# Nanobody mutations against a DUF6471 domain-containing protein

The target was a DUF6471 domain-containing protein from Pseudomonadota.

Target sequence: MNEQTWNQRATNLLKSQMVLAGMSYEELIQRLAAIGVDESYKGIANKINRGTFSFVFFMQCMKALGVNEIRL

Starting nanobody (numbered sequentially, not by an antibody scheme): QWQLVESGGGLVQAGGSLRLSCTASGFTFSDAAMGWYRQTAGNEREWVAWISSSGFINYADSVKGRFTISRDNAKNTVYLQMNSLKPEDTAVYYCAAIEFDRRSGGIKRYWGQGTPVTVSS

Folding the sequences together gives this model.
Amino acid sequence: MNEQTWNQRATNLLKSQMVLAGMSYEELIQRLAAIGVDESYKGIANKINRGTFSFVFFMQCMKALGVNEIRL
Amino acid sequence: QWQLVESGGGLVQAGGSLRLSCTASGFTFSDAAMGWYRQTAGNEREWVAWISSSGFINYADSVKGRFTISRDNAKNTVYLQMNSLKPEDTAVYYCAAIEFDRRSGGIKRYWGQGTPVTVSS
Repeated sequence: MNEQTWNQRATNLLKSQMVLAGMSYEELIQRLAAIGVDESYKGIANKINRGTFSFVFFMQCMKALGVNEIRL
Repeated sequence: QWQLVESGGGLVQAGGSLRLSCTASGFTFSDAAMGWYRQTAGNEREWVAWISSSGFINYADSVKGRFTISRDNAKNTVYLQMNSLKPEDTAVYYCAAIEFDRRSGGIKRYWGQGTPVTVSS
């Protein structure tokens, strides 16, 4: 499995949590800003779609989504 | 044109309570995330509590279980109920609003003037 496939798995995991929560990028950006993480629409969309975001960023998104547990 | 006006600060004994209020105008309150920051002399403002436009709530770890944020969209007002206050809660408390700006694709953040809170031991 190559690097691009793993990046796509990371993207799909984050996006699946957004779908389950009914979360738009606009509201995710607002919630991240509320906890001190500033993103733009283009910046967050690119970061998520590349699948190379940090684990810290993933944890921040889970806090913004209210997600306490995930299964891989 | 926009305005955020805080009230409810003051001097209180440790273990006491205060309720802060922040009334907003000049933007669509129900679309904004609202929250509270605090700042001590010589330090950065720190996030305390936020409530999103959809009602989702986050607290800083240092205030969980003692502080409660709420909003009343009919009154364009956000509240911070502060219980079991400690001397380390002494700070100037700032109301903040966050709007998503569709034109820029980013956020606009608005600040109130701040309301001082002093907790004596």

All structures and binding outcomes here were predicted from models of the interface, and none was measured.

## F56Y

F56Y in CDR2 lowered predicted affinity relative to the starting design, which served as the baseline. F56 had rested against the target's R31, A64, L65 and G66, where a helix gives way to a loop. Tyrosine adds a hydroxyl that may have been hard to accommodate on this largely nonpolar patch, but the mutant could not be placed reliably enough to tell.

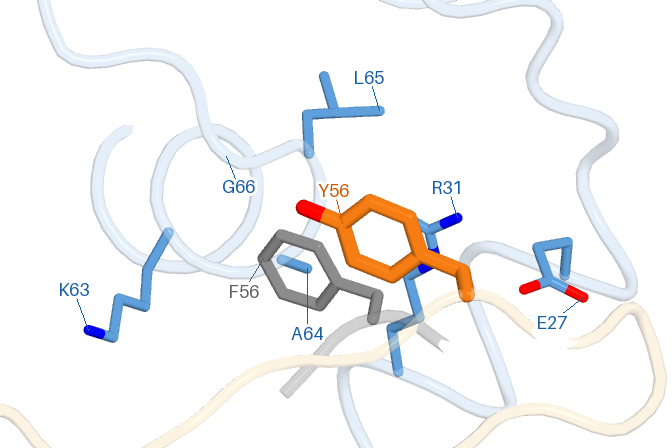
F56Y is shown with the old side chain in gray, the new one in orange, and target residues including R31, A64, L65 and G66 in blue. These views use one predicted model apiece and draw its polar contacts as dashes; the text counts only contacts that most of the models share.

## F100I

With F100I in CDR3, the modelled interaction became much weaker. The F100 ring had lain against target residues E26, I29 and Y41, and no dependable pose emerged for its replacement. Isoleucine is also hydrophobic, but shorter and branched near the backbone, so the site probably needed the reach or flat face of a ring.

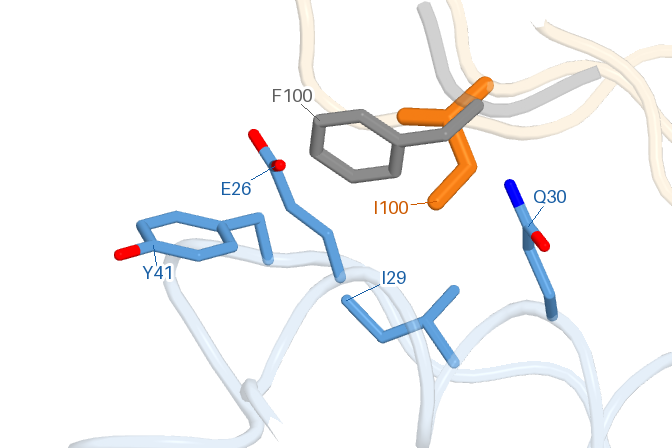
F100I is shown beside target residues E26, I29, Q30 and Y41.

## F100P

F100P was heavily disfavored by the calculation. Its pose was too uncertain to show what became of the contacts with the target's E26, I29 and Y41. Proline removes the aromatic ring and also restricts the backbone, so it may have distorted CDR3 as well. The starting design remained the baseline.

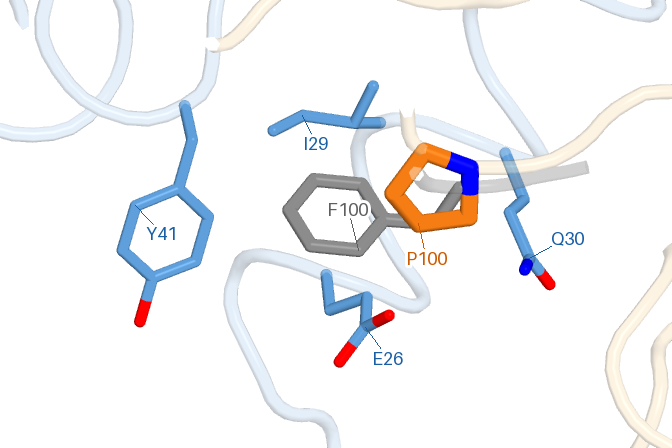
F100P appears with the target's E26, I29, Q30 and Y41.

## A33T

The binder mutation A33T, in CDR1, gave much higher predicted affinity and became the baseline. Alanine had simply leaned on the target's Q30, whereas threonine hydrogen-bonded to it through both backbone and side chain. A small hydroxyl-bearing residue is a natural partner for a glutamine amide, which likely explained part of the gain. Elsewhere, binder N58 picked up a hydrogen bond to target K63, and binder I107 came against target I29.

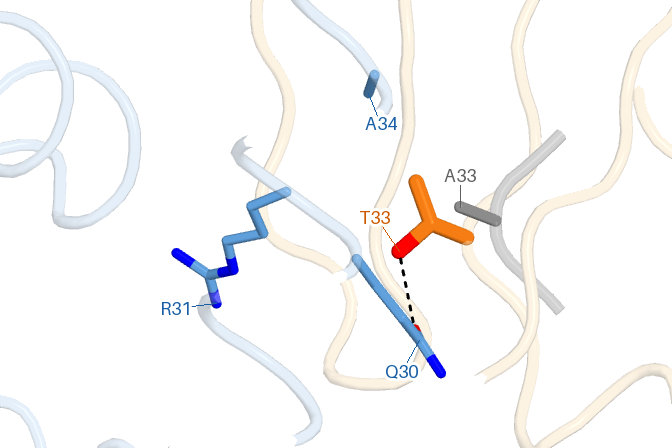
The binder's A33T is shown near target residues Q30, R31 and A34.

## R109Y

R109Y in CDR3 underperformed the new baseline in silico by a wide margin. R109 had formed a salt bridge with target D38 and a hydrogen bond to the backbone of target A33. Tyrosine still touched that alanine and hydrogen-bonded to D38, but the charge pairing and backbone bond were gone, suggesting that a neutral donor was a poor substitute. Binder F100 also lost contact with target I29, while binder I107 gained contact with target Q30.

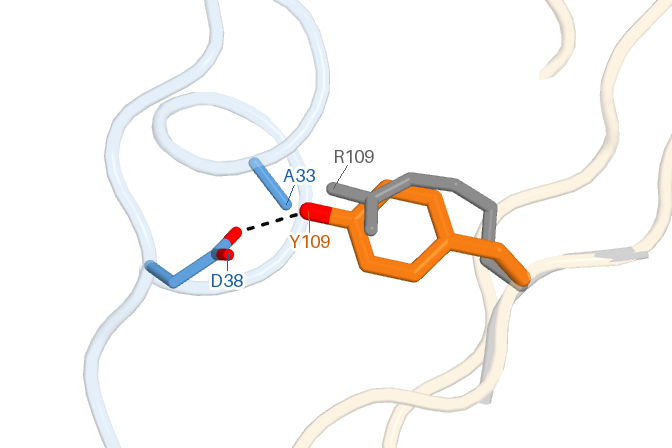
R109Y is drawn with the target's A33 and D38.

## F100W

Predicted affinity fell with F100W. Tryptophan met the same target residues as phenylalanine, E26, I29 and Y41, but binder residues D31 and T33 lost their hydrogen bonds to target Q30, which binder I107 now touched. The larger ring seemed to fit locally at the expense of the neighboring CDR1 contacts.

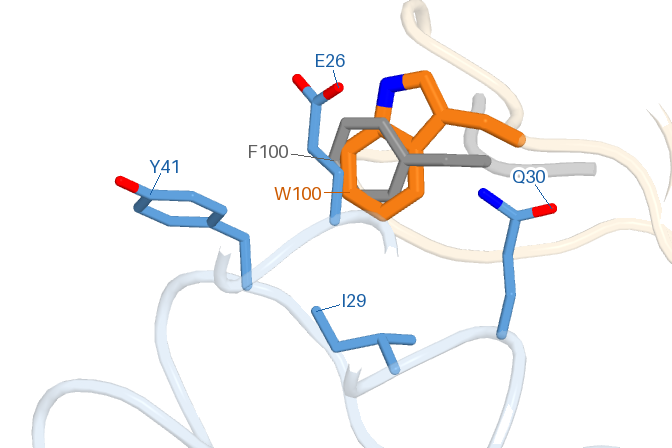
F100W is pictured among target residues E26, I29, Q30 and Y41.

## F100H

The calculation disfavored F100H. Histidine stayed against the target's E26 and I29 but lost Y41, and binder S52 no longer rested on target R31. A smaller, more polar ring probably covered the patch less well. Both aromatic replacements cost less than isoleucine or proline had on the earlier baseline, consistent with a preference for a flat ring of phenylalanine's size.

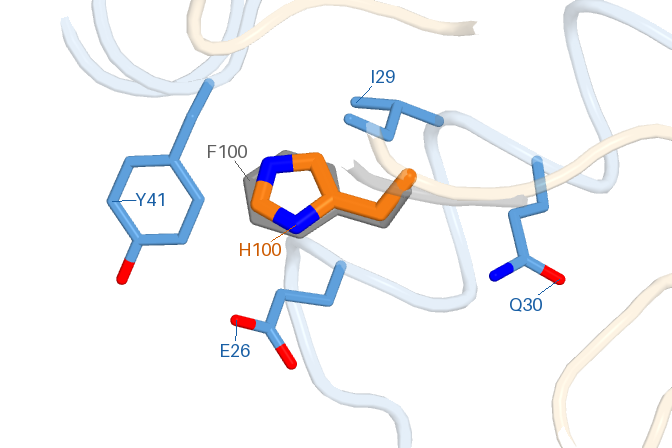
F100H is shown alongside the target's E26, I29, Q30 and Y41.

## D31H/I107W/R109L

Combining D31H in CDR1 with I107W and R109L in CDR3 made the modelled interaction far weaker. In the baseline, the D31 backbone had bonded to target Q30, I107 had contacted target I29 and A33, and R109 had held target D38 and the A33 backbone. The mutant yielded no trustworthy pose. Leucine cannot form a salt bridge and tryptophan may have crowded the helix, but the loss could not be assigned to any one mutation.

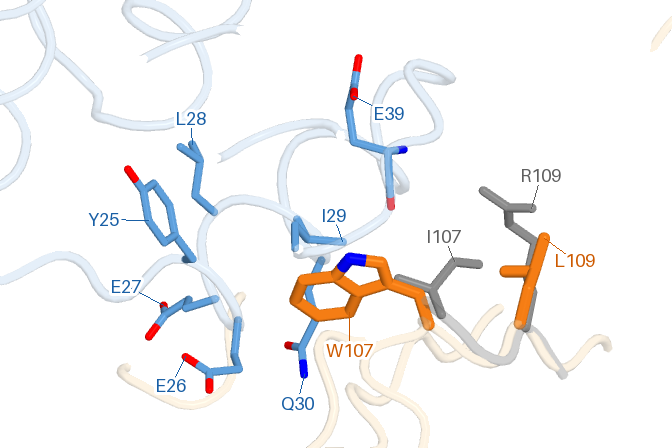
I107W and R109L are shown with the mutant overlaid on the baseline pose, near target residues including E26, I29, Q30 and E39.

## N58D

N58D in CDR2 had lower predicted affinity than the baseline. Asparagine had both hydrogen-bonded to target K63 and nestled against it, and aspartate replaced those interactions with a salt bridge. A charged group is costly to pull out of water, so the new pair may not have repaid that cost and the lost packing.

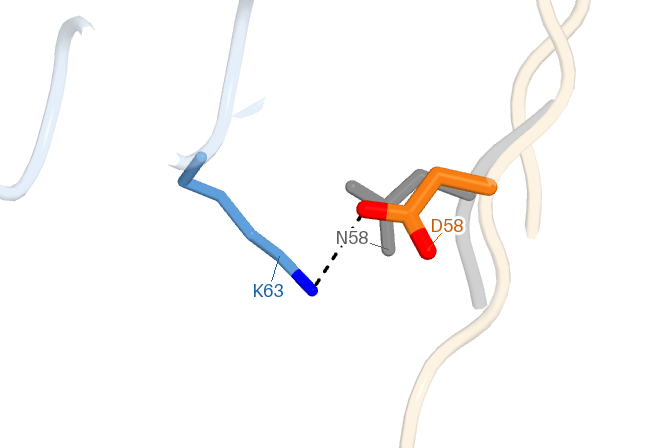
N58D is drawn next to target K63.

## Y59K

Y59K in CDR2 left predicted affinity essentially unchanged and was not carried forward. Tyrosine had only grazed target K63, and lysine made no lasting contact with the target. The position appeared too peripheral for this swap to matter.

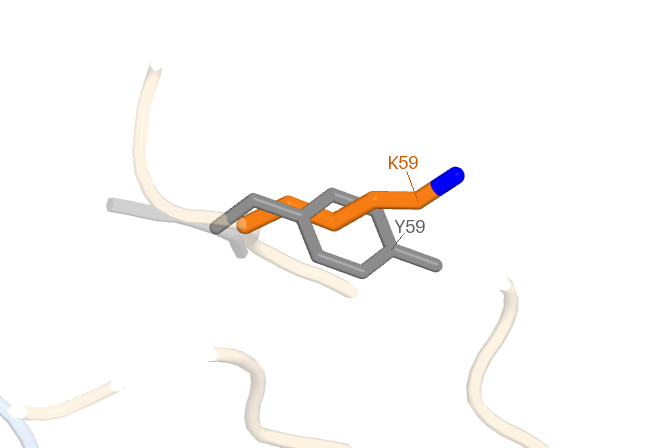
Y59K is shown with no target residue close enough to draw.

## G105S

The CDR3 mutant G105S underperformed in silico. Glycine and serine both made a main-chain hydrogen bond to the backbone of target Y41, so the contacts did not explain the drop. One possibility was that the loop needed a backbone shape that glycine adopts more easily.

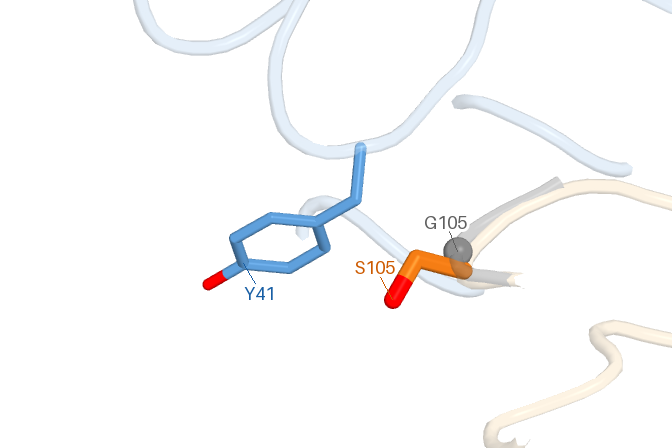
G105S appears beside the target's Y41.

## W50M

W50M in CDR2 strengthened the modelled interaction and joined A33T in the baseline. Tryptophan had covered target R31, A34 and I35, while methionine kept only R31 and A34. Binder F56 gained contact with target A64, although binder S52 lost its packing against target R31 and binder N58 lost its hydrogen bond to the target K63 side chain. These changes offered no obvious reason for the gain, though a slimmer, flexible side chain may have let CDR2 settle more comfortably.

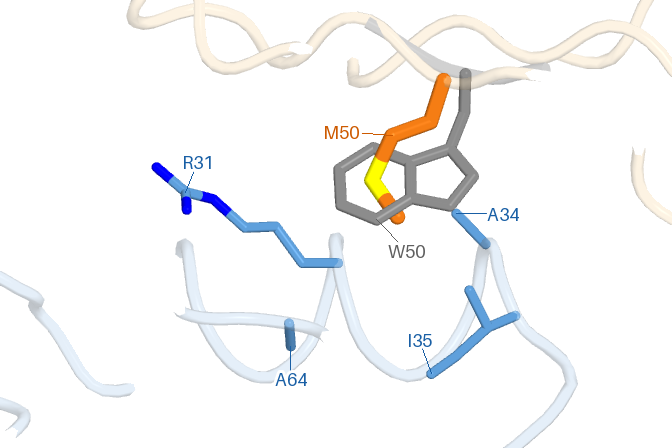
W50M is shown with target residues R31, A34, I35 and A64.

## R109S

Predicted affinity dropped sharply with R109S. No reliable pose was obtained, but serine is uncharged and probably too short to replace arginine's links to target D38 and the target A33 backbone. Together with R109Y, this pointed to a need for a long, positively charged side chain here.

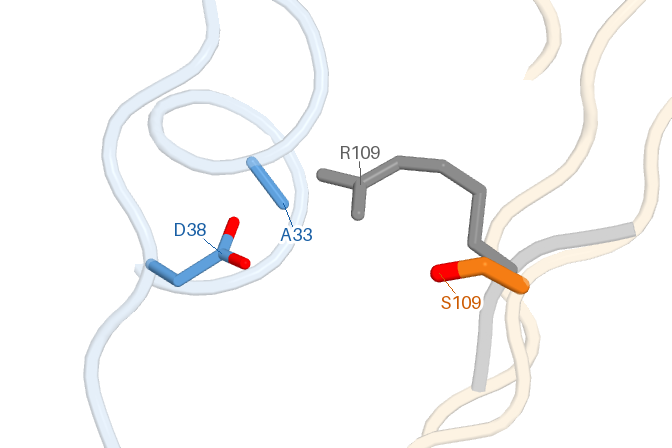
R109S is shown with the mutant overlaid on the baseline pose, beside target A33 and D38.

## N58Q

N58Q performed about as well as the baseline in silico, and asparagine was retained. In this background, both residues lay against target K63 and hydrogen-bonded to its backbone. The site apparently accepted a longer amide without gaining anything from it.

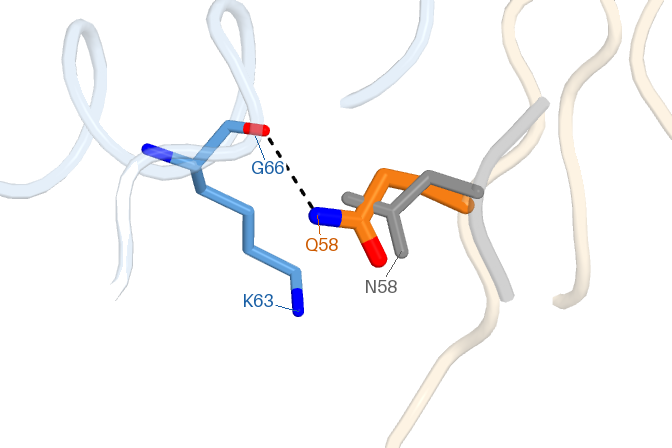
N58Q is pictured with the target's K63 and G66.

## T33A

The binder reversion T33A weakened the modelled interaction. Threonine's hydrogen bonds to target Q30 disappeared, and alanine only brushed that residue. New hydrogen bonds from binder N58 to target K63 and from the binder I98 backbone to target Q30 evidently did not compensate. Threonine therefore still helped with M50 present, and it stayed.

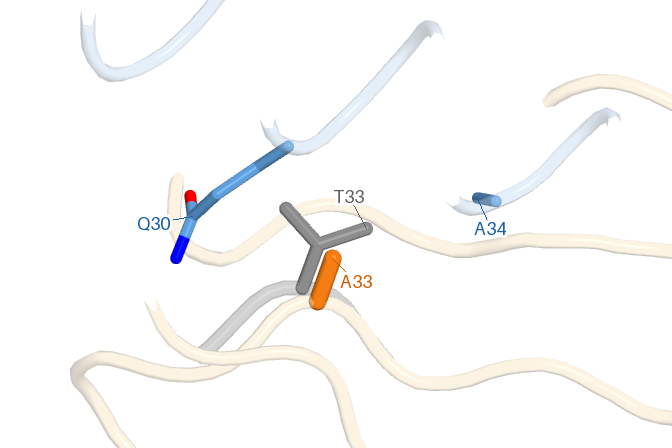
The binder's T33A is drawn near target Q30 and A34.

## S52D/N58D/E99L

The calculation favored S52D/N58D/E99L over the baseline, and all three mutations were kept. In CDR2, S52 had hydrogen-bonded to target E27, whereas D52 formed a salt bridge with target R31. D58 made a salt bridge with target K63 in place of asparagine's packing and its bond to the K63 backbone. In CDR3, position 99 only skimmed target Q30 as either glutamate or leucine.

Elsewhere, the binder F100 backbone gained a hydrogen bond to target Q30 as the binder T33 backbone lost its own. Binder S54 also let go of target E27, and binder F56 of target A64. Matching acidic side chains to the target's basic ones was a plausible source of the gain. However, N58D alone had been disfavored on an earlier baseline and the other two were never tested singly, so no individual mutation could be credited.

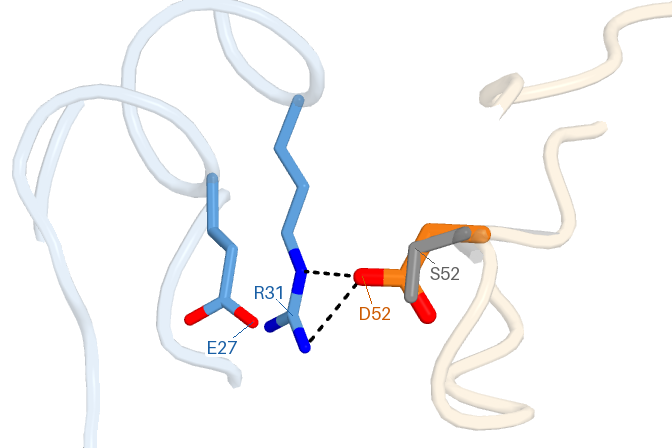
S52D is shown with target residues E27 and R31.

## The final design and the target's preferences

The best design overall was A33T/W50M/S52D/N58D/E99L, which had much higher predicted affinity than the start and a confidently modelled interface.

Final sequence: QWQLVESGGGLVQAGGSLRLSCTASGFTFSDATMGWYRQTAGNEREWVAMIDSSGFIDYADSVKGRFTISRDNAKNTVYLQMNSLKPEDTAVYYCAAILFDRRSGGIKRYWGQGTPVTVSS

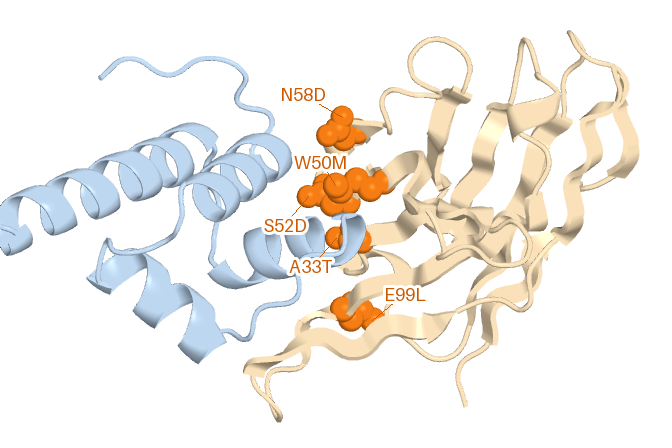
The whole final complex is shown with the target in pale blue, the binder in pale orange, and the side chains that differ from the start as orange spheres.

In CDR3, the predictions favored phenylalanine at 100 against the target's E26, I29 and Y41, arginine at 109 paired with target D38, and glycine at 105 beside the target Y41 backbone. Target Q30 was a hub for hydrogen bonds, engaging the backbones of binder D31, I98 and F100, and the small polar threonine was preferred over alanine next to it at binder position 33.

In CDR2, the calculation preferred flexible, hydrophobic methionine over tryptophan at 50, and phenylalanine over tyrosine at 56. Aspartates at 52 and 58, facing target R31 and K63, were favored as a set with E99L. The final model also placed binder W47 on target I35 and K63, binder I98 on target A33 and A34, and binder R102 with target E26, although those positions were never varied.

The predictions argued most strongly against removing the aromatic ring at binder position 100 or the arginine at 109. They also cautioned against extra bulk that disturbed the bonds around target Q30, and against assuming that a new salt bridge would help on its own.